Recognition of a Paracoccaceae host attachment protein by an antibody Fv

The site on this host attachment protein posed a problem of mixed chemistry. Leucine, valine and isoleucine side chains lay among arginines, aspartates and a histidine, so a binder had to cover nonpolar surface while accommodating the charges around it.

Target sequence: MVREGMKTRRNMILVAAERDLRLLVADGSDEPIKELRHVRAADLDRAASDGLRLGRFPKLIADFVESEWRKGGYDRLTLVAGAQMLRDMRQELPDRLRDRIAAVLDREMIDRPLRDIAGQLRAVHAI

Starting antibody: VH: EVQLLESGGGLVQPGGSLRLSCAASGFDFDFNGMSWVRQAPGKGLEWVSAINLFSETTYYADSVKGRFTISRDNSKNTLYLQMNSLRAEDTAVYYCAKSPSWPPILEFWGQGTLVTVSS VL: DIQMTQSPSSLSASVGDRVTITCRASQSISDDLNWYQQKPGKAPKLLIYAASRLESGVPSRFSGSGSGTDFTLTISSLQPEDFATYYCQQYFDTPLTFGQGTKVEIK

All structures and outcomes here were computed, and none rests on a binding measurement. Numbering is sequential along each chain. Antibody residues are marked heavy or light, and unmarked residues belong to the target. Each candidate was made from, and compared with, the best design so far, called the working design, which changed only where stated.

1. Heavy Phe31Tyr + heavy Pro100Ile. In CDR-H1, heavy Phe31 lay against Leu86, Arg90 and Val104, while heavy Pro100 in CDR-H3 touched Val124 and His125. Computed binding stayed about level. Both new side chains kept those partners, suggesting room for a hydroxyl at the first position and no particular need for proline at the second.

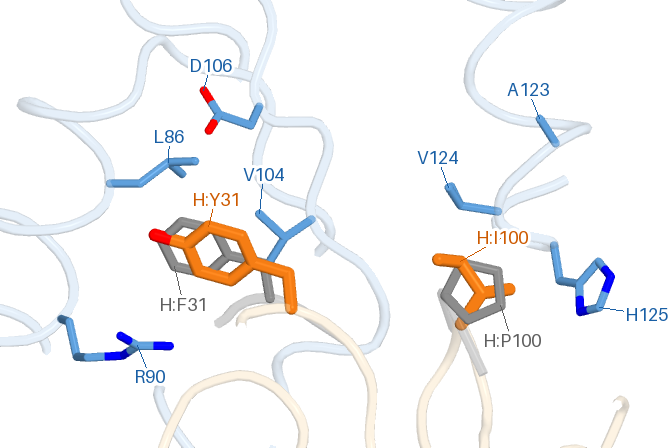
Heavy Phe31Tyr and heavy Pro100Ile near Leu86, Arg90, Val104, Val124 and His125, with old side chains gray, new ones orange and target residues blue. In every panel, a dashed line is a polar contact in that particular model; the text counts only contacts that most of the models share.

2. Heavy Phe31Met + light Asp31Asn. The phenylalanine covered Leu86, Arg90 and Val104, and the CDR-L1 aspartate formed a salt bridge with Lys7. Computed binding went down. Methionine reached Asp106 but left Arg90, and the neutral asparagine found no lasting partner. Losing either the flat ring or the charge pair could have been responsible.

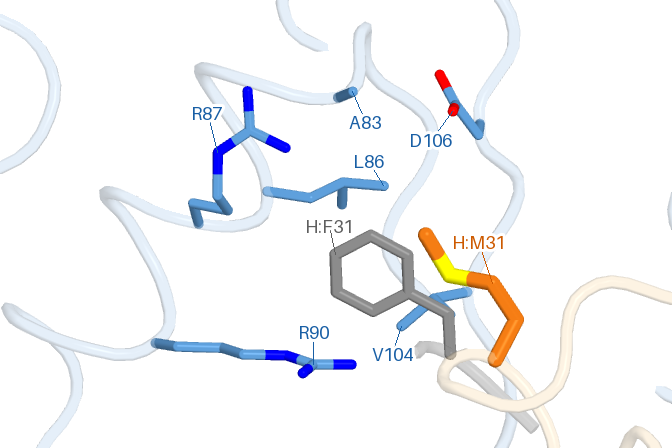
Heavy Phe31Met among Leu86, Arg90, Val104 and Asp106.

3. Heavy Asn52Ile + heavy Phe54Tyr. In CDR-H2, the asparagine only grazed Arg98, Asp99 and Ile101. The phenylalanine sat among Leu79, Arg90, Leu93, Arg98, Ile101 and Val104, with a backbone hydrogen bond to Arg90. The pair was predicted to impair binding severely. The antibody could not be placed reliably, leaving no contacts to interpret, though burying a hydroxyl among nonpolar groups may have been costly.

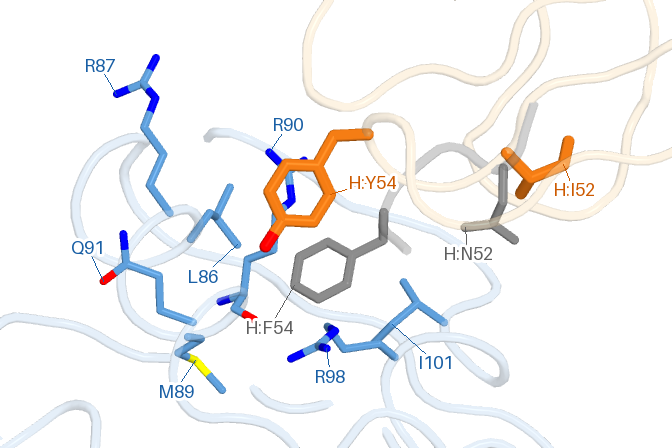
Heavy Phe54Tyr and heavy Asn52Ile, laid onto the earlier design's pose, near Leu86, Met89, Arg90, Arg98 and Ile101.

4. Heavy Phe31Tyr + heavy Pro100Ala. The original residues touched the Leu86 patch and the Val124–His125 segment, respectively. Predicted binding hardly moved. Tyrosine again preserved the ring's contacts, while alanine touched only Val124, so the proline's contact with His125 appeared dispensable.

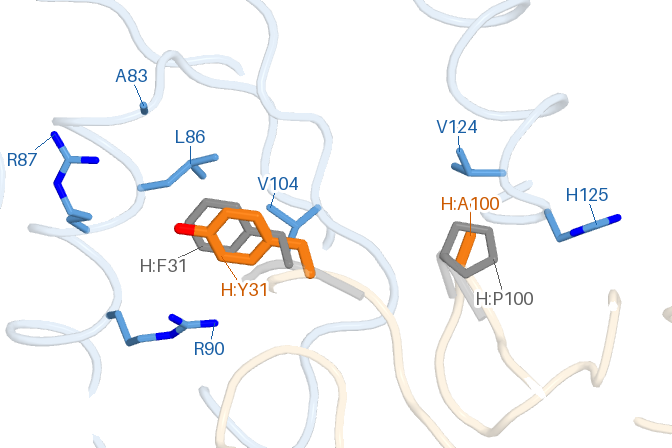
Heavy Phe31Tyr and heavy Pro100Ala beside Leu86, Arg90, Val104, Val124 and His125.

5. Heavy Phe54Tyr + heavy Pro103Asn. The phenylalanine occupied the pocket between Leu79, Arg90 and Ile101, whereas the CDR-H3 proline had no persistent target contact. Computed binding went down sharply, again without a trustworthy pose. Tyrosine was the shared replacement in both such cases, which cast suspicion on its hydroxyl, although it was never tested alone.

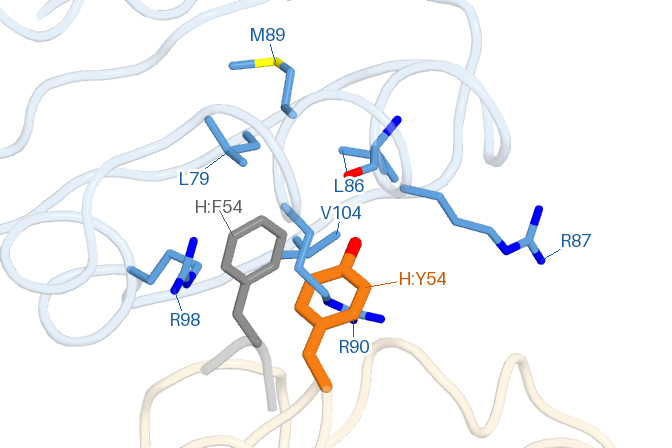
Heavy Phe54Tyr, laid onto the earlier design's pose, among Leu79, Met89, Arg90, Arg98 and Val104.

6. Heavy Pro100Phe + light Phe92Val. The proline met Val124 and His125, and the CDR-L3 phenylalanine did not engage the target. There was little change in computed binding. The new ring touched only Val124, the valine remained uninvolved, and light Asp31 lost its salt bridge to Lys7. Bulk at heavy position 100 seemed tolerated without being an evident advantage.

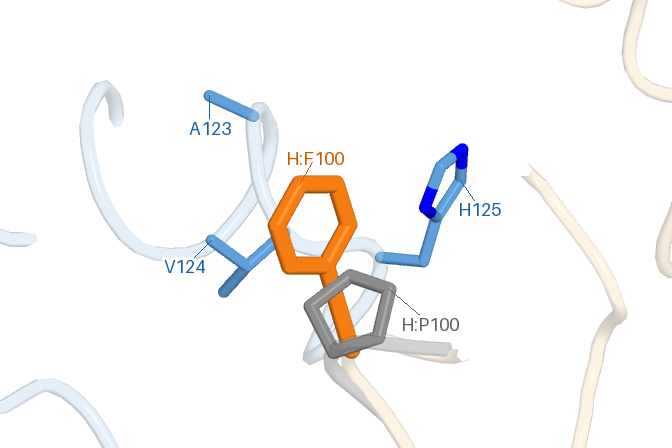
Heavy Pro100Phe beside Ala123, Val124 and His125.

7. Heavy Pro100Tyr + heavy Ser101Thr. Both original residues touched His125, and the proline also met Val124. Computed binding went up, and this candidate became the working design. The new residues kept the same partners, but CDR-L1 rearranged its contacts. Light Asp31 exchanged Lys7 for Arg9, light Ser30 hydrogen-bonded to Arg9, and light Asp32 paired with Arg76. A shift in how the antibody sat may explain the gain, which could not be assigned to either replacement.

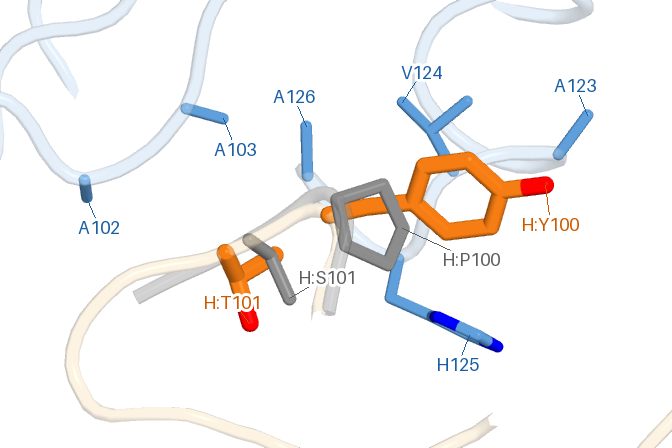
Heavy Pro100Tyr and heavy Ser101Thr near Ala123, Val124, His125 and Ala126.

8. Heavy Tyr100Val + heavy Thr101Ile. The tyrosine rested against Val124 and His125, the threonine against His125. A large fall in computed binding followed. Valine touched only Val124, isoleucine extended to Ala126, and light Ser30 lost its bond to Arg9. Since heavy position 100 had accepted varied side chains, the likelier cause was a larger, wholly nonpolar group replacing the threonine.

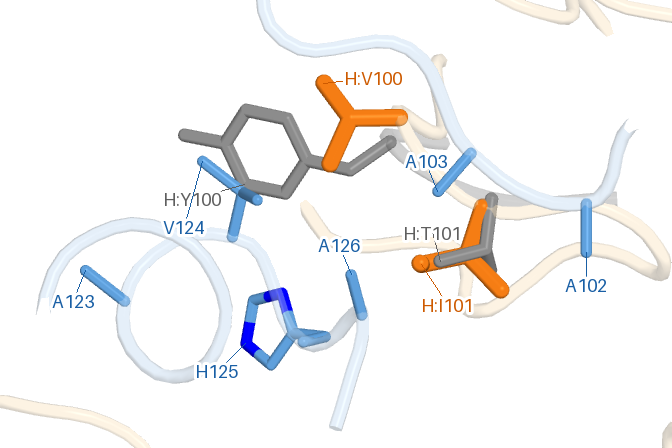
Heavy Tyr100Val and heavy Thr101Ile near Val124, His125 and Ala126.

9. Heavy Phe31Ile + heavy Tyr59Arg + light Arg53Ile. The phenylalanine now spanned Leu86, Arg87, Arg90 and Val104, and the tyrosine brushed Asp99. The CDR-L2 arginine lay near the like-charged Arg122 and hydrogen-bonded to the Ile127 backbone. Together these were predicted to impair binding greatly. Heavy Ile31 retained only Val104, the other new residues had no stable partners, and heavy Asp30 lost its salt bridge to Arg90. A branched side chain probably covered the patch less well than a ring, though the lost polar contacts may have mattered too.

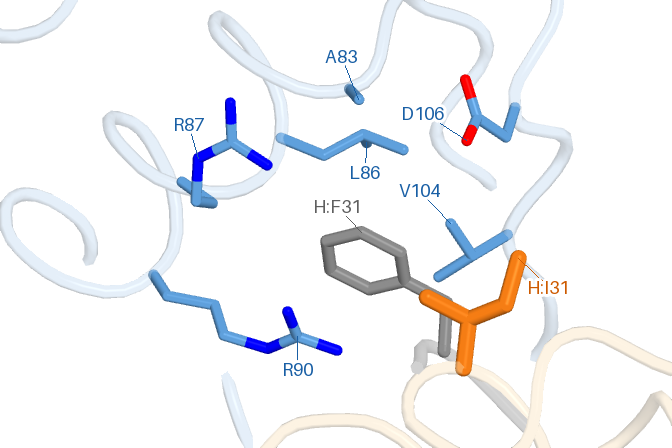
Heavy Phe31Ile among Leu86, Arg87, Arg90 and Val104.

10. Heavy Leu53Met + light Ser30Leu. The leucine lay on Ala103 and Val104, and the serine hydrogen-bonded to Arg9. Computed binding was essentially unchanged. Methionine spread along Ile101 to Val104 and made a backbone hydrogen bond to Arg90. However, light Leu30 merely skimmed Arg9, and heavy Ser55 lost Arg98 and Asp99, so gains and losses may have cancelled.

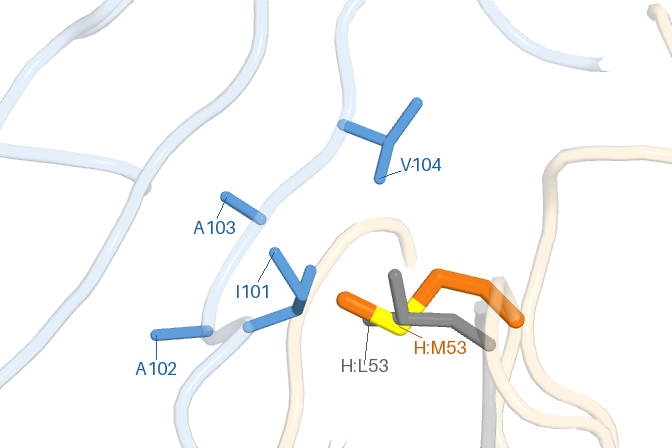
Heavy Leu53Met along Ile101, Ala102, Ala103 and Val104.

11. Heavy Asp30Glu + heavy Leu53Asn + light Tyr49Leu. The aspartate paired with Arg90, the leucine touched Ala103 and Val104, and the framework tyrosine met His125. The prediction showed no clear change in binding. The longer glutamate bridged both Arg87 and Arg90, asparagine made only glancing contact, and light Leu49 still reached His125. Heavy position 53 appeared permissive, unless the added salt bridge masked a loss.

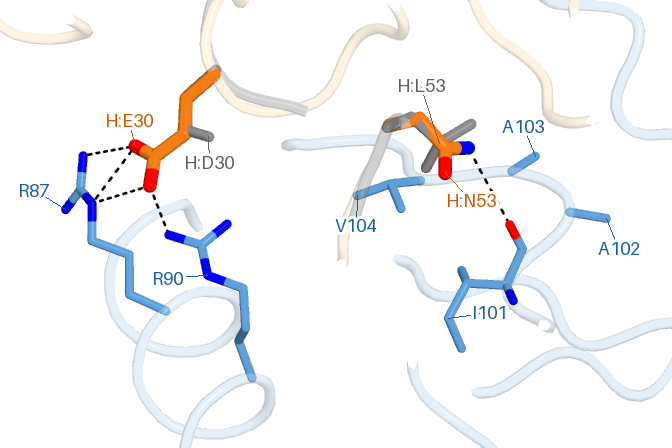
Heavy Leu53Asn and heavy Asp30Glu near Arg87, Arg90, Ala103 and Val104.

12. Heavy Phe54Ile + light Asp32Leu. The ring filled its pocket as far as Leu79, Leu93 and Arg98, and the aspartate paired with Arg9 and Arg76. These replacements were predicted to impair binding. Isoleucine reached only Arg90, Ile101 and Val104, and leucine made neither salt bridge. An underfilled pocket and the missing charge were both plausible causes.

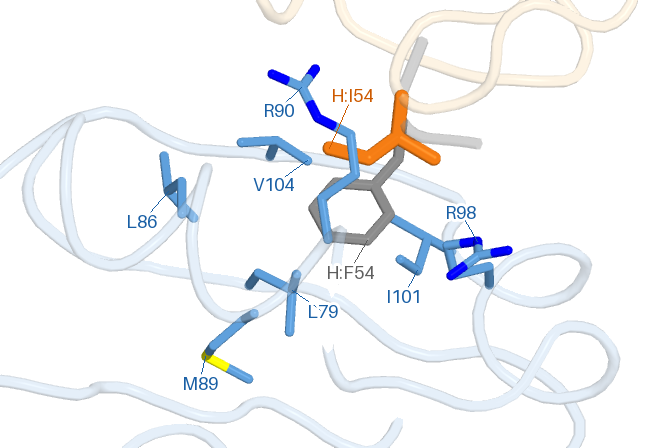
Heavy Phe54Ile among Leu79, Arg90, Arg98, Ile101 and Val104.

13. Heavy Phe54Trp + heavy Glu107Asp. The phenylalanine held the same pocket, and the CDR-H3 glutamate lay against His125. The pair was predicted to improve binding and was carried into the working design. Tryptophan kept all of the old ring's partners and added Met89, while aspartate stayed on His125. Heavy Asp28 gained a hydrogen bond to the Asp106 backbone, although heavy Asp30 lost its salt bridge to Arg90. The broader ring probably filled the pocket better without tyrosine's projecting hydroxyl, but its effect was not isolated.

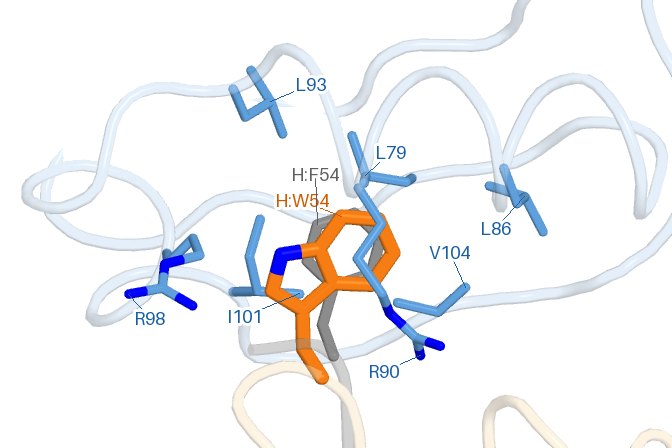
Heavy Phe54Trp among Leu79, Arg90, Leu93, Arg98, Ile101 and Val104.

14. Heavy Asp30Glu + heavy Thr57Lys + light Glu55Asp. The aspartate paired with Arg87 and made a backbone hydrogen bond to Arg90. The CDR-H2 threonine had no regular partner, and the CDR-L2 glutamate hydrogen-bonded to His125. Computed binding went up, making this the working design. The new acids kept Arg87 and His125, respectively, and lysine stayed unengaged. Light Leu46 now touched His125, and light Tyr49 hydrogen-bonded to the Ile127 backbone. The shorter light-chain acid may have let the target's tail settle closer, though the three replacements could not be separated.

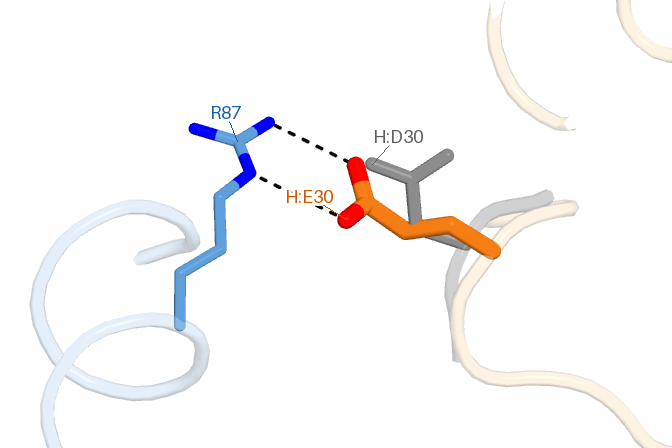
Heavy Asp30Glu beside Arg87.

15. Heavy Asp107Thr + light Asp55Ser. Both aspartates met His125, the light one through a hydrogen bond. Computed binding went down. Both new residues hydrogen-bonded to His125, and heavy Glu30 gained a salt bridge to Arg90, so the contacts did not explain the decline. The histidine may have favored negatively charged neighbors over neutral hydroxyls.

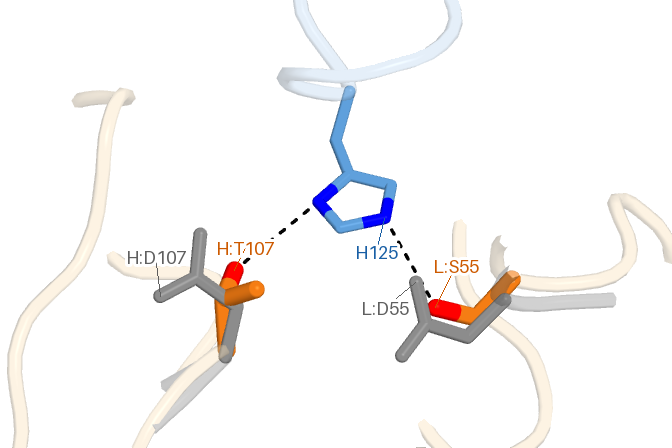
Heavy Asp107Thr and light Asp55Ser beside His125.

16. Heavy Trp54Met + heavy Thr101Leu. Tryptophan contacted Leu79, Met89, Arg90, Arg98, Ile101 and Val104, and threonine touched His125. The predicted loss of binding was large. Methionine gave up Leu79, Met89 and Arg98, while leucine extended to Ala126. This echoed the isoleucine replacements at both positions, suggesting too little side chain at the first and too much at the second.

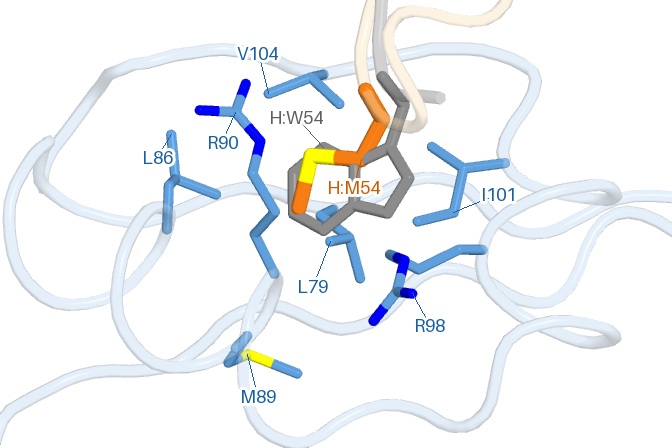
Heavy Trp54Met among Leu79, Met89, Arg90, Arg98, Ile101 and Val104.

Candidate 14 was the best overall, with computed binding far above that of the starting antibody and a confidently modelled interface. It carried heavy Asp30Glu + Phe54Trp + Thr57Lys + Pro100Tyr + Ser101Thr + Glu107Asp, together with light Glu55Asp.

Final antibody: VH: EVQLLESGGGLVQPGGSLRLSCAASGFDFEFNGMSWVRQAPGKGLEWVSAINLWSEKTYYADSVKGRFTISRDNSKNTLYLQMNSLRAEDTAVYYCAKSYTWPPILDFWGQGTLVTVSS VL: DIQMTQSPSSLSASVGDRVTITCRASQSISDDLNWYQQKPGKAPKLLIYAASRLDSGVPSRFSGSGSGTDFTLTISSLQPEDFATYYCQQYFDTPLTFGQGTKVEIK

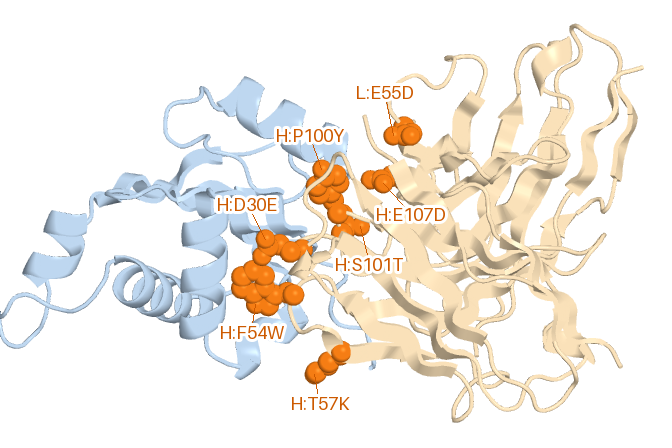
The final complex, with the target pale blue, the antibody pale orange and side chains that differ from the start shown as orange spheres.

Although every replacement was tested alongside others, the predictions favored a consistent pattern. Two aromatic residues carried the nonpolar interface: tryptophan at heavy position 54 in the pocket bounded by Leu79, Met89 and Ile101, and phenylalanine or tyrosine at heavy position 31 over Leu86, Arg90 and Val104. Around His125 they favored a small polar residue, threonine, at heavy position 101, and aspartates at heavy position 107 and light position 55. Acids at heavy position 30 and light position 32 met the target's arginines, while light Tyr49 and light Arg53 held the Ile127 backbone. Heavy positions 53 and 100 allowed more variety. The choices to avoid, on these predictions, were tyrosine at heavy position 54, nonaromatic side chains at heavy positions 31 and 54, leucine or isoleucine at heavy position 101, and removal of both charges beside His125.